The target is an mRNA-decapping enzyme C-terminal domain-containing protein from Ecdysozoa.

Target sequence: MADKSKTRMNLAAIKKVDPYAKDIVDTSSHVAFYIFNSEQNEWEKTDVEGAFFIYSRNAQPFHSIFINNRLNTTSFVEPITNHLELQAQAPFLLYRNERSRIRGFWFYNSLECERIILLCSLLTH

Starting nanobody, numbered sequentially: QVQLVETGGGLVQPGGSLRLSCTASGFTLSTYDVTWYRQAPGKQRELVAVIFTKWGITNYTDSVRGRFTISRDNTKNMVYLQMNSLKPEDTAVYYCNVKGSGSWGQGTQVTVSS

Predicted structure:
């Protein structure tokens, strides 16, 4: 018996920023988002931190990442496309959208990270 | 089965520095992501630093960020962990590893104590 009330609330939150959201596919309880500053060769922690979701969509791209930000009201959504380049070592999942920016998720739970890495690898091909 | 050898540990005072070395026989480290882990008595092994093959990128656990630097020297087939401003909580056995190695080496003991 899943926590259907919590799932409905989470999906409703996702739908507020992405009306094409269909189902939650996987989750991680606590993730912090980082952006790599190539000029200073440093990772910069952002103001995005919270519960992490991979969800399916009724339109392309058929999956996206959502973070339910606990630090402020700024929503995080990242489309999962076959152009997304990944590099991962738990508890880190790094990615680059096209050629411009390297970003990363820092997972507080390494086992959840390992599961999410495998799923993202399958979804990006 | 691939094995990595860790060296460079020792006893240092708080605020001191050490450089750990990671070497491999029978394969080239430069084509692998290399990760340093540590394990203190009674604790689970935790990631300390990683050097990725893609994009020339490194990353660190928060407790060592700004104090430790992972690097590689491809001419010597080595990966290093430079540890500065050492604290008692850094006391642990340190291991390097690559994905798919199948086993852990003996590690190198780092002890930070006054």
């Amino acid at each position: 018996m899943a926590d259907k009330s919590k799932t409905r609330m989470n999906l409703a939150a996702i739908k507020k920023v992405d009306p094409y959201a269909k189902d939650i596919v996987d989750t991680s309880s606590h993730v912090a988002f980082y952006i790599f500053n190539s000029e200073q060769n440093e990772w910069e922690k952002t103001d995005v931190e919270g519960a992490f979701f991979i969800y399916s969509r009724n339109a392309q791209p058929f999956h996206s990442i959502f973070i339910n930000n606990r630090l402020n009201t700024t929503s995080f959504v990242e489309p999962i496309t076959n152009h997304l380049e990944l590099q991962a070592q738990a508890p880190f999942l790094l990615y680059r959208n096209e050629r411009s920016r390297i970003r990363g998720f820092w997972f507080y739970n390494s086992l959840e990270c390992e599961r999410i890495i495998l799923l993202c690898s399958l979804l990006t091909h | 089965q691939v094995q990595l050898v860790e060296t460079g540990g020792g006893l240092v005072q708080p605020g001191g520095s050490l450089r750990l070395s990671c070497t491999a026989s029978g394969f080239t480290l430069s084509t692998y992501d290399v990760t340093w882990y540590r394990q203190a008595p009674g604790k689970q092994r935790e990631l300390v630093a990683v050097i990725f093959t893609k994009w020339g990128i490194t990353n660190y656990t928060d407790s060592v960020r700004g104090r430790f630097t992972i690097s590689r020297d491809n001419t010597k087939n080595m990966v290093y962990l430079q540890m500065n401003s050492l604290k008692p909580e850094d006391t642990a056995v340190y291991y390097c590893n690559v994905k798919g190695s199948g086993s852990w080496g003996q590690g190198t003991q780092v002890t930070v104590s006054s």

All structures and outcomes here are computed predictions, and real binding may differ.

The first step pairs T35H in CDR1 with N59Y in CDR2. The binder's Thr35 only grazes target Gln89, while its Asn59 rests against target Trp43 and Phe92. The variant comes out behind in the prediction and is dropped. His35 hydrogen-bonds to Gln89 and Tyr59 reaches target Trp106, but binder Tyr37 and Val50 lose their hold on Gln89. The larger side chains may trade old contacts for new ones, though neither can be blamed individually.

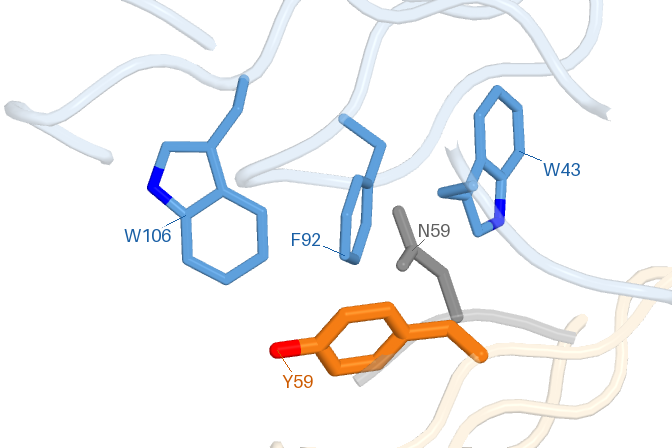
N59Y beside target Trp43, Phe92 and Trp106, with the old side chain gray, the new one orange and target residues blue. In every panel, a dashed line is a polar contact in that particular model; the text counts only contacts that most of the models share.

Next, G102D replaces a CDR3 glycine that has no lasting contact with the target. The prediction is essentially level, and the parent sequence stays. The aspartate finds no partner either, which probably explains why its charge matters little.

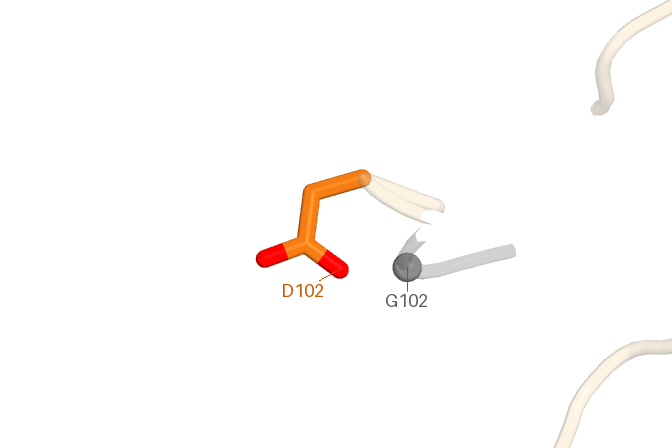
G102D, with no target residue near enough to be drawn.

The substitution T53N alters a CDR2 threonine that brushes target Gln87. This design outperforms in silico and becomes the parent sequence. Asparagine touches Gln87 just as lightly, so the contacts do not explain the gain.

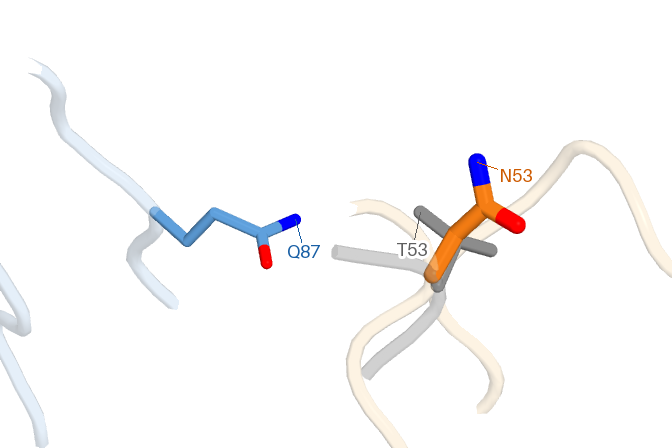
T53N next to target Gln87.

I57V removes a methyl group from a CDR2 isoleucine lying against target Phe36, Trp43 and Ile102. Predicted binding is about the same, and isoleucine is retained. Valine keeps Phe36 and Trp43 but no longer reaches Ile102, suggesting that this contact is dispensable.

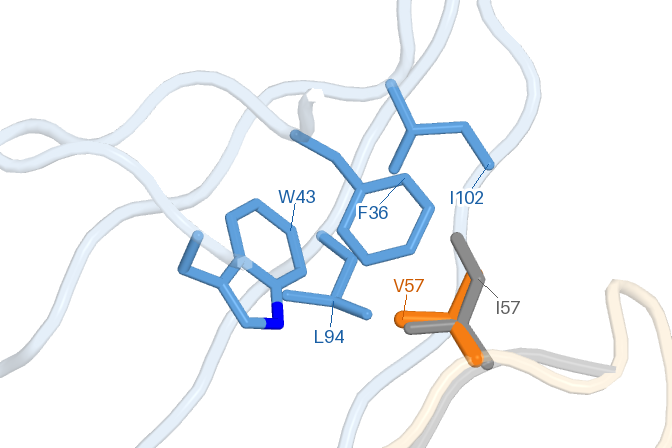
I57V among target Phe36, Trp43, Leu94 and Ile102.

K54W changes a CDR2 lysine that forms a salt bridge with target Glu85, leans on target Gln87 and hydrogen-bonds to it through the backbone. The variant is expected to be a much weaker binder and is discarded. It cannot be placed reliably on the target. Tryptophan gives up the charge pairing, and its rigid bulk may fit poorly where a flexible chain lay.

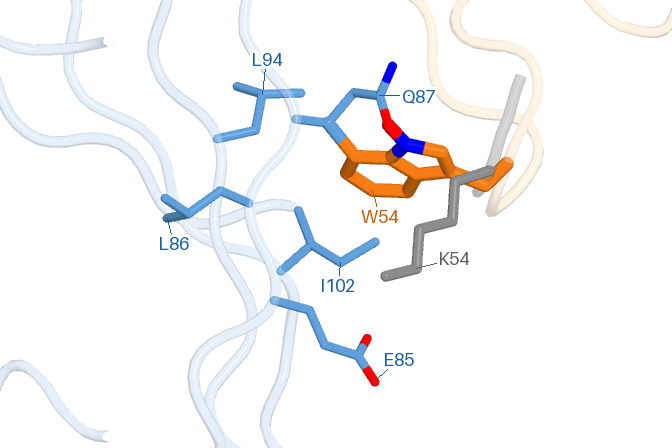
K54W with target Glu85, Leu86, Gln87, Leu94 and Ile102.

With N59F, a ring replaces the binder asparagine that now touches target Trp43, Phe92 and Trp106. The design falls far behind in the prediction, so asparagine stays. Phenylalanine meets the same residues, but binder Val50 loses target Gln89, and binder Phe52 exchanges target Ala88 for Phe92. The same shifts accompanied tyrosine in the first step, suggesting that a ring here nudges its neighbors out of place.

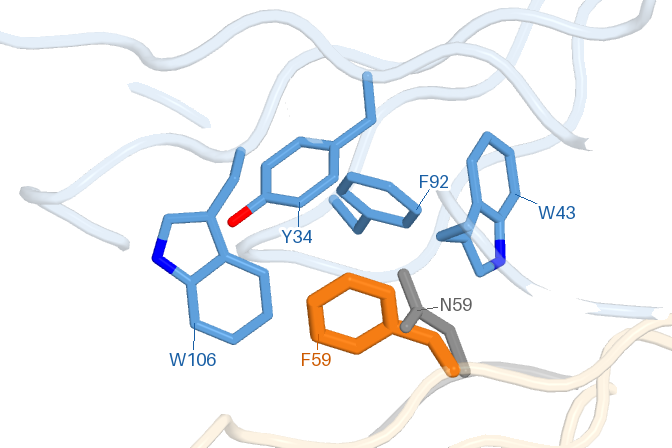
N59F amid target Tyr34, Trp43, Phe92 and Trp106.

The next step is W55L. This CDR2 tryptophan lies against target Glu85, Leu86, Gln87, Leu94, Tyr95, Arg96 and Ile102, and its backbone hydrogen-bonds to Gln87. The leucine variant underperforms heavily in silico and is set aside. No dependable binding arrangement emerges. Leucine is hydrophobic, but probably lacks the broad, flat face needed to cover this patch.

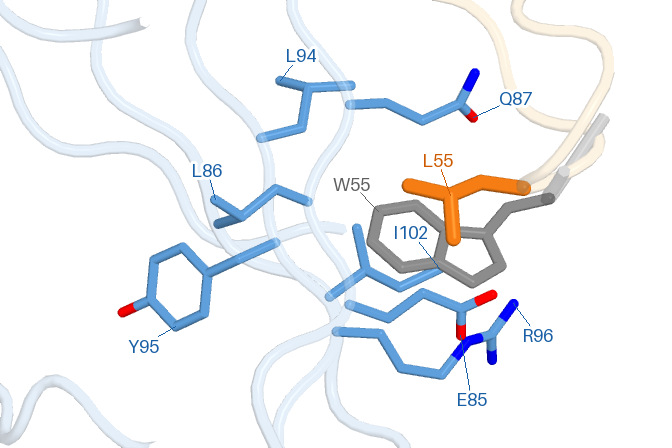
W55L with target Glu85 to Gln87, Leu94 to Arg96 and Ile102.

T35R and N59D introduce opposite charges, at the binder threonine skimming target Gln89 and the asparagine against target Trp43, Phe92 and Trp106. Much weaker binding is predicted, and neither is kept. The binder's position becomes uncertain. Arginine may crowd the interface, or aspartate may be costly to bury among aromatic rings; the pair does not separate these possibilities.

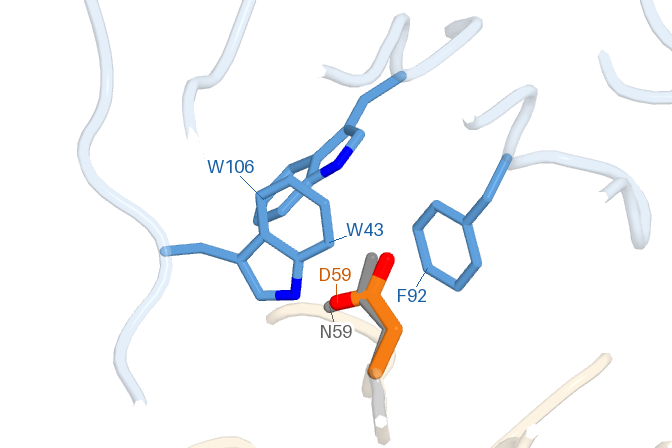
N59D, overlaid on the earlier design's pose, near target Trp43, Phe92 and Trp106.

W55Y puts a different aromatic residue in place of the binder tryptophan spanning target Glu85 to Gln87, Leu94 to Arg96 and Ile102. It comes out far behind in the prediction, leaving the parent sequence unchanged. The complex is not confidently modelled. One possibility is that tyrosine's hydroxyl points into a spot with no room or hydrogen-bonding partner for it.

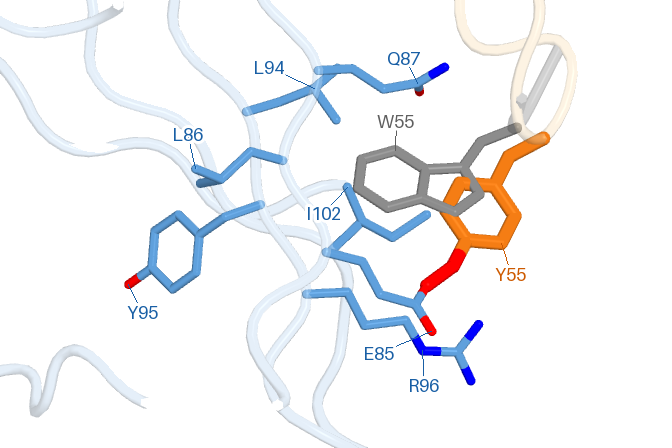
W55Y with target Glu85 to Gln87, Leu94 to Arg96 and Ile102.

W55Q offers that same target patch a flexible amide instead of the tryptophan ring. A far weaker binder is expected, and the substitution is dropped. Again there is no trustworthy placement. A polar side chain is probably a poor cover for target Leu94 and Ile102.

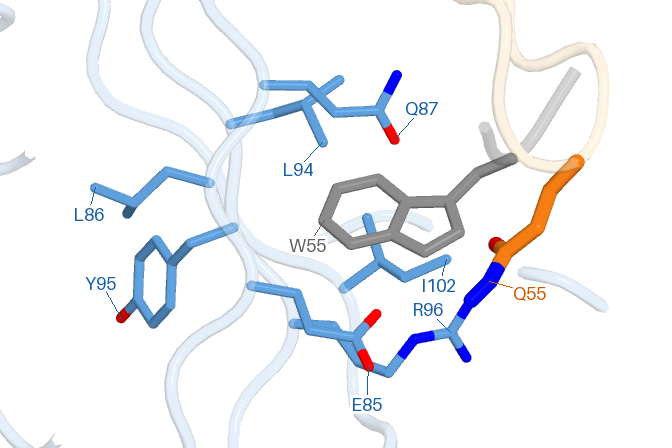
W55Q with target Glu85 to Gln87, Leu94 to Arg96 and Ile102.

W55F replaces the same tryptophan, on the same patch, with a plain benzene ring. This variant comes out ahead in the prediction and is the new parent sequence. Phenylalanine preserves all of tryptophan's contacts, including the backbone hydrogen bond to target Gln87, and binder Ile57 now reaches target Leu94. The site seems to suit a flat, nonpolar ring, with the compact one perhaps seating more closely and carrying no hydroxyl to accommodate.

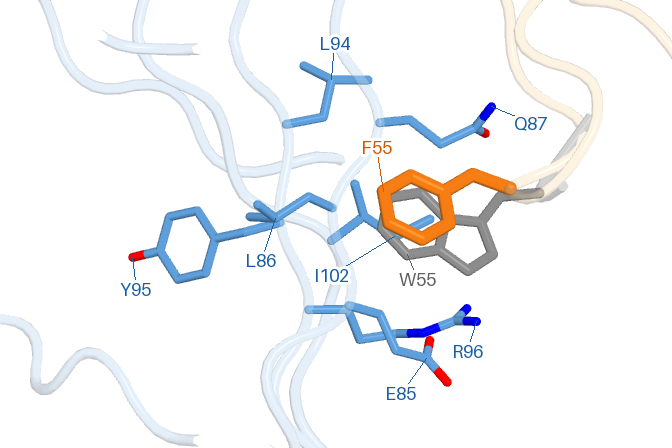
W55F with target Glu85 to Gln87, Leu94 to Arg96 and Ile102.

F52K changes the CDR2 phenylalanine that covers target Gln87, Ala88, Gln89, Phe92 and Leu94. In silico it underperforms by a wide margin, so phenylalanine remains. The variant has no well-defined position on the target. Lysine probably loses the ring's packing while bringing a charge to a surface with no acidic partner.

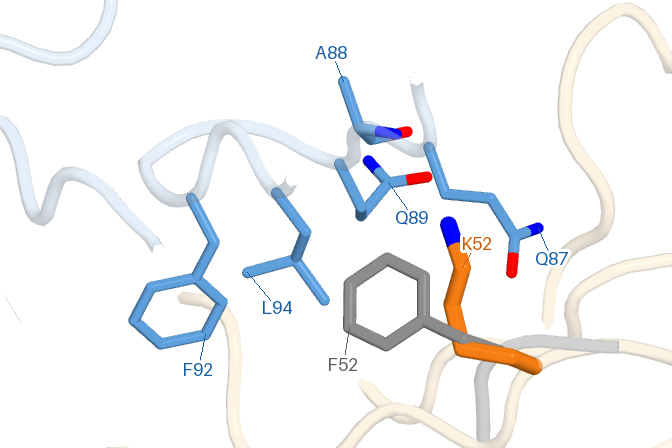
F52K, superimposed on the earlier design's pose, with target Gln87, Ala88, Gln89, Phe92 and Leu94.

F52H and F55R together replace the two binder rings that share target Gln87 and Leu94. The pair is expected to bind much more weakly and is not carried forward. No credible complex is obtained. Both substitutions make a hydrophobic contact more polar, and arginine might also repel target Arg96, but their separate effects are unknown.

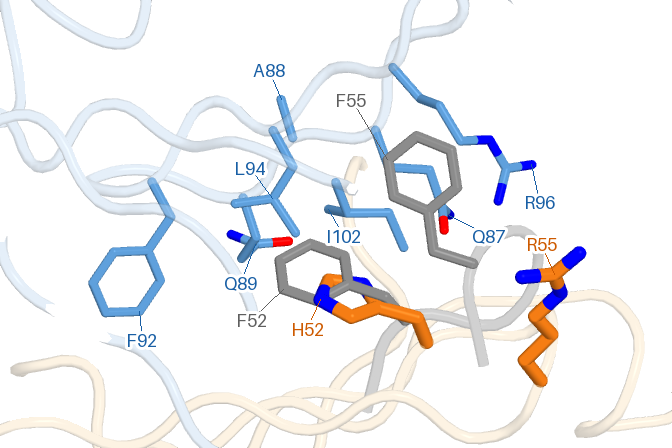
F52H and F55R, laid onto the earlier design's pose, with target Gln87, Gln89, Phe92, Leu94, Arg96 and Ile102.

The following step combines K54L and F55L. Binder Lys54 contacts target Glu85 and Gln87, and Phe55 covers those residues and the patch around target Leu94. The prediction puts this design far behind, and the parent sequence stands. Its placement is unreliable. Leucine at position 55 was already enough to cause this in an earlier background, so little can be inferred about K54L.

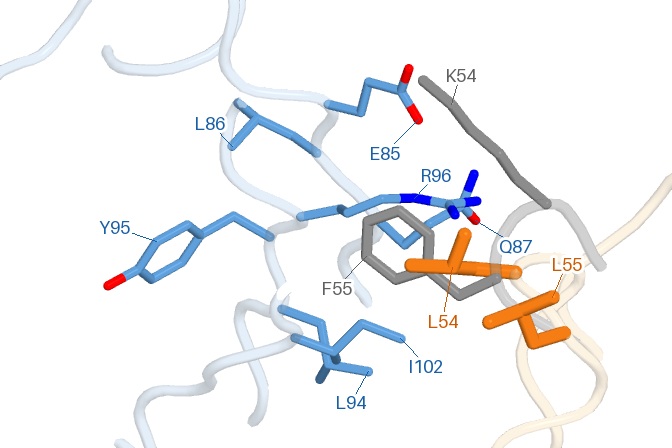
K54L and F55L with target Glu85 to Gln87, Leu94 to Arg96 and Ile102.

D33N is then paired with I57V. In CDR1, Asp33 hydrogen-bonds to target Gln87, while binder Ile57 touches target Phe36, Trp43, Leu94 and Ile102. The result is expected to be a stronger binder, and both substitutions enter the parent sequence. Asn33 keeps the hydrogen bond, and binder Asn53 gains one to Gln87. Meanwhile Val57 retains only Phe36, binder Leu47 leaves target Pro91 and Phe92, and binder Lys54 leaves target Glu85. Better hydrogen bonding around Gln87 may outweigh the lost packing. I57V alone made little difference earlier, which hints at D33N, but that substitution is never tested by itself.

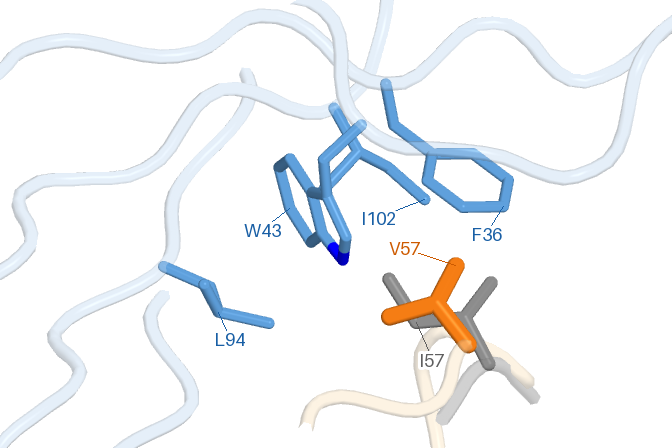
I57V near target Phe36, Trp43, Leu94 and Ile102.

N33G and V50A shrink two binder side chains: the asparagine bonded to target Gln87, and a CDR2 valine resting on target Gln89 and Phe92. The variant underperforms sharply in silico and is discarded. Gly33 and Ala50 make only glancing contacts, and binder Asn59 and Arg65 lose target Trp106. New contacts elsewhere, including a hydrogen bond from binder Thr35 to Gln89, apparently cannot make up for these losses.

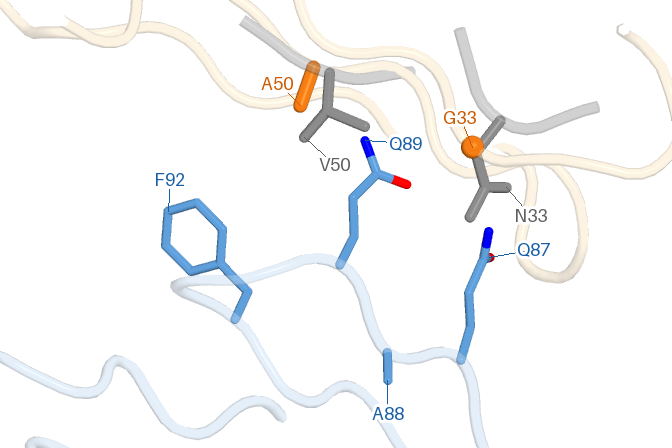
N33G and V50A with target Gln87, Ala88, Gln89 and Phe92.

F52L comes together with N59Y. Binder Phe52 lies over target Gln87, Ala88, Gln89 and Leu94, and Asn59 meets target Trp43, Phe92 and Trp106. This combination lands far behind in the prediction, and neither substitution is adopted. The binder has no convincing placement. Losing the ring at 52 and adding bulk at 59 could each contribute.

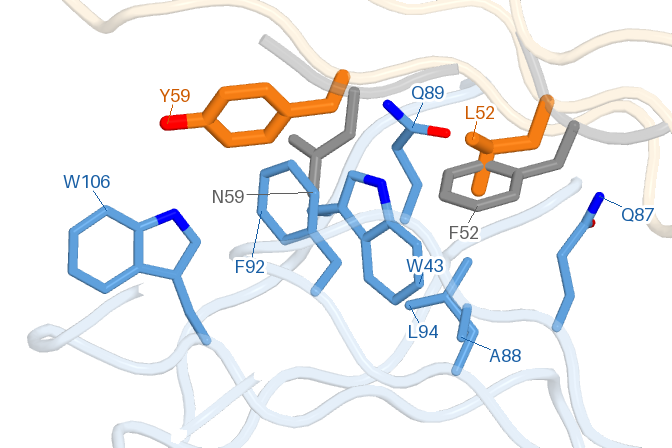
F52L and N59Y with target Trp43, Gln87 to Gln89, Phe92, Leu94 and Trp106.

F52W and V57W enlarge the binder phenylalanine over target Gln87 to Gln89 and Leu94, and the valine touching target Phe36. Far weaker binding is expected, so the parent sequence is kept. The modelled complex is again uncertain. Two tryptophans may overfill the interface, although either could be responsible alone.

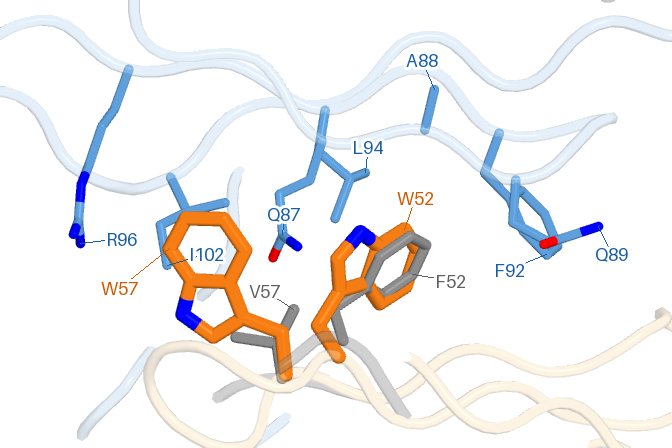
F52W and V57W, overlaid on the earlier design's pose, with target Gln87, Gln89, Phe92, Leu94, Arg96 and Ile102.

The best design carries D33N, T53N, W55F and I57V. It comes out far ahead of the starting nanobody in the prediction, with a confidently modelled interface.

Final sequence: QVQLVETGGGLVQPGGSLRLSCTASGFTLSTYNVTWYRQAPGKQRELVAVIFNKFGVTNYTDSVRGRFTISRDNTKNMVYLQMNSLKPEDTAVYYCNVKGSGSWGQGTQVTVSS

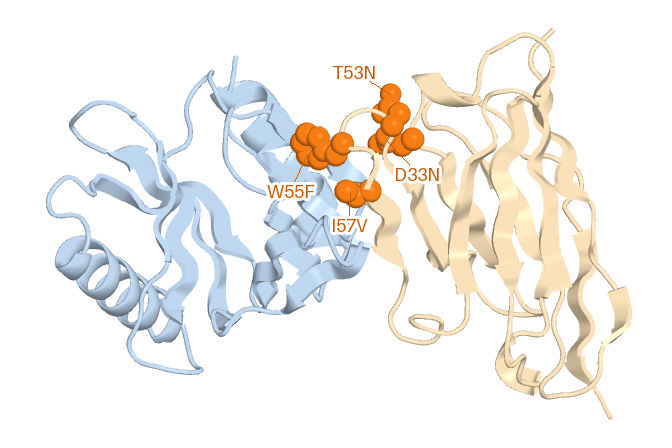
The whole final complex, with the target pale blue, the binder pale orange and side chains that differ from the start as orange spheres.

Against this target, the predictions favor a binder whose CDR2 lays two nonpolar rings across the strands bearing target Gln87 and Leu94. Binder position 55 does best with phenylalanine and accepts tryptophan, but not tyrosine, leucine or glutamine. Position 52 also favors phenylalanine: lysine fares badly there, as does every pair that includes another replacement.

Around these rings, the predictions favor modest polar side chains. Binder Asn33, Asn53 and the backbone at positions 54 and 55 hydrogen-bond to target Gln87, framework Tyr37 bonds to target Gln89, and the backbone of binder Thr58 bonds to target Trp43. Lysine is preferred to tryptophan at binder position 54, valine is worth keeping at 50, and either valine or isoleucine serves at 57. Binder position 59 favors asparagine despite facing the target's aromatic Trp43, Phe92 and Trp106. The changes to avoid are added bulk at 54 or 59, charge in place of either ring, and trimming positions 33 and 50 together.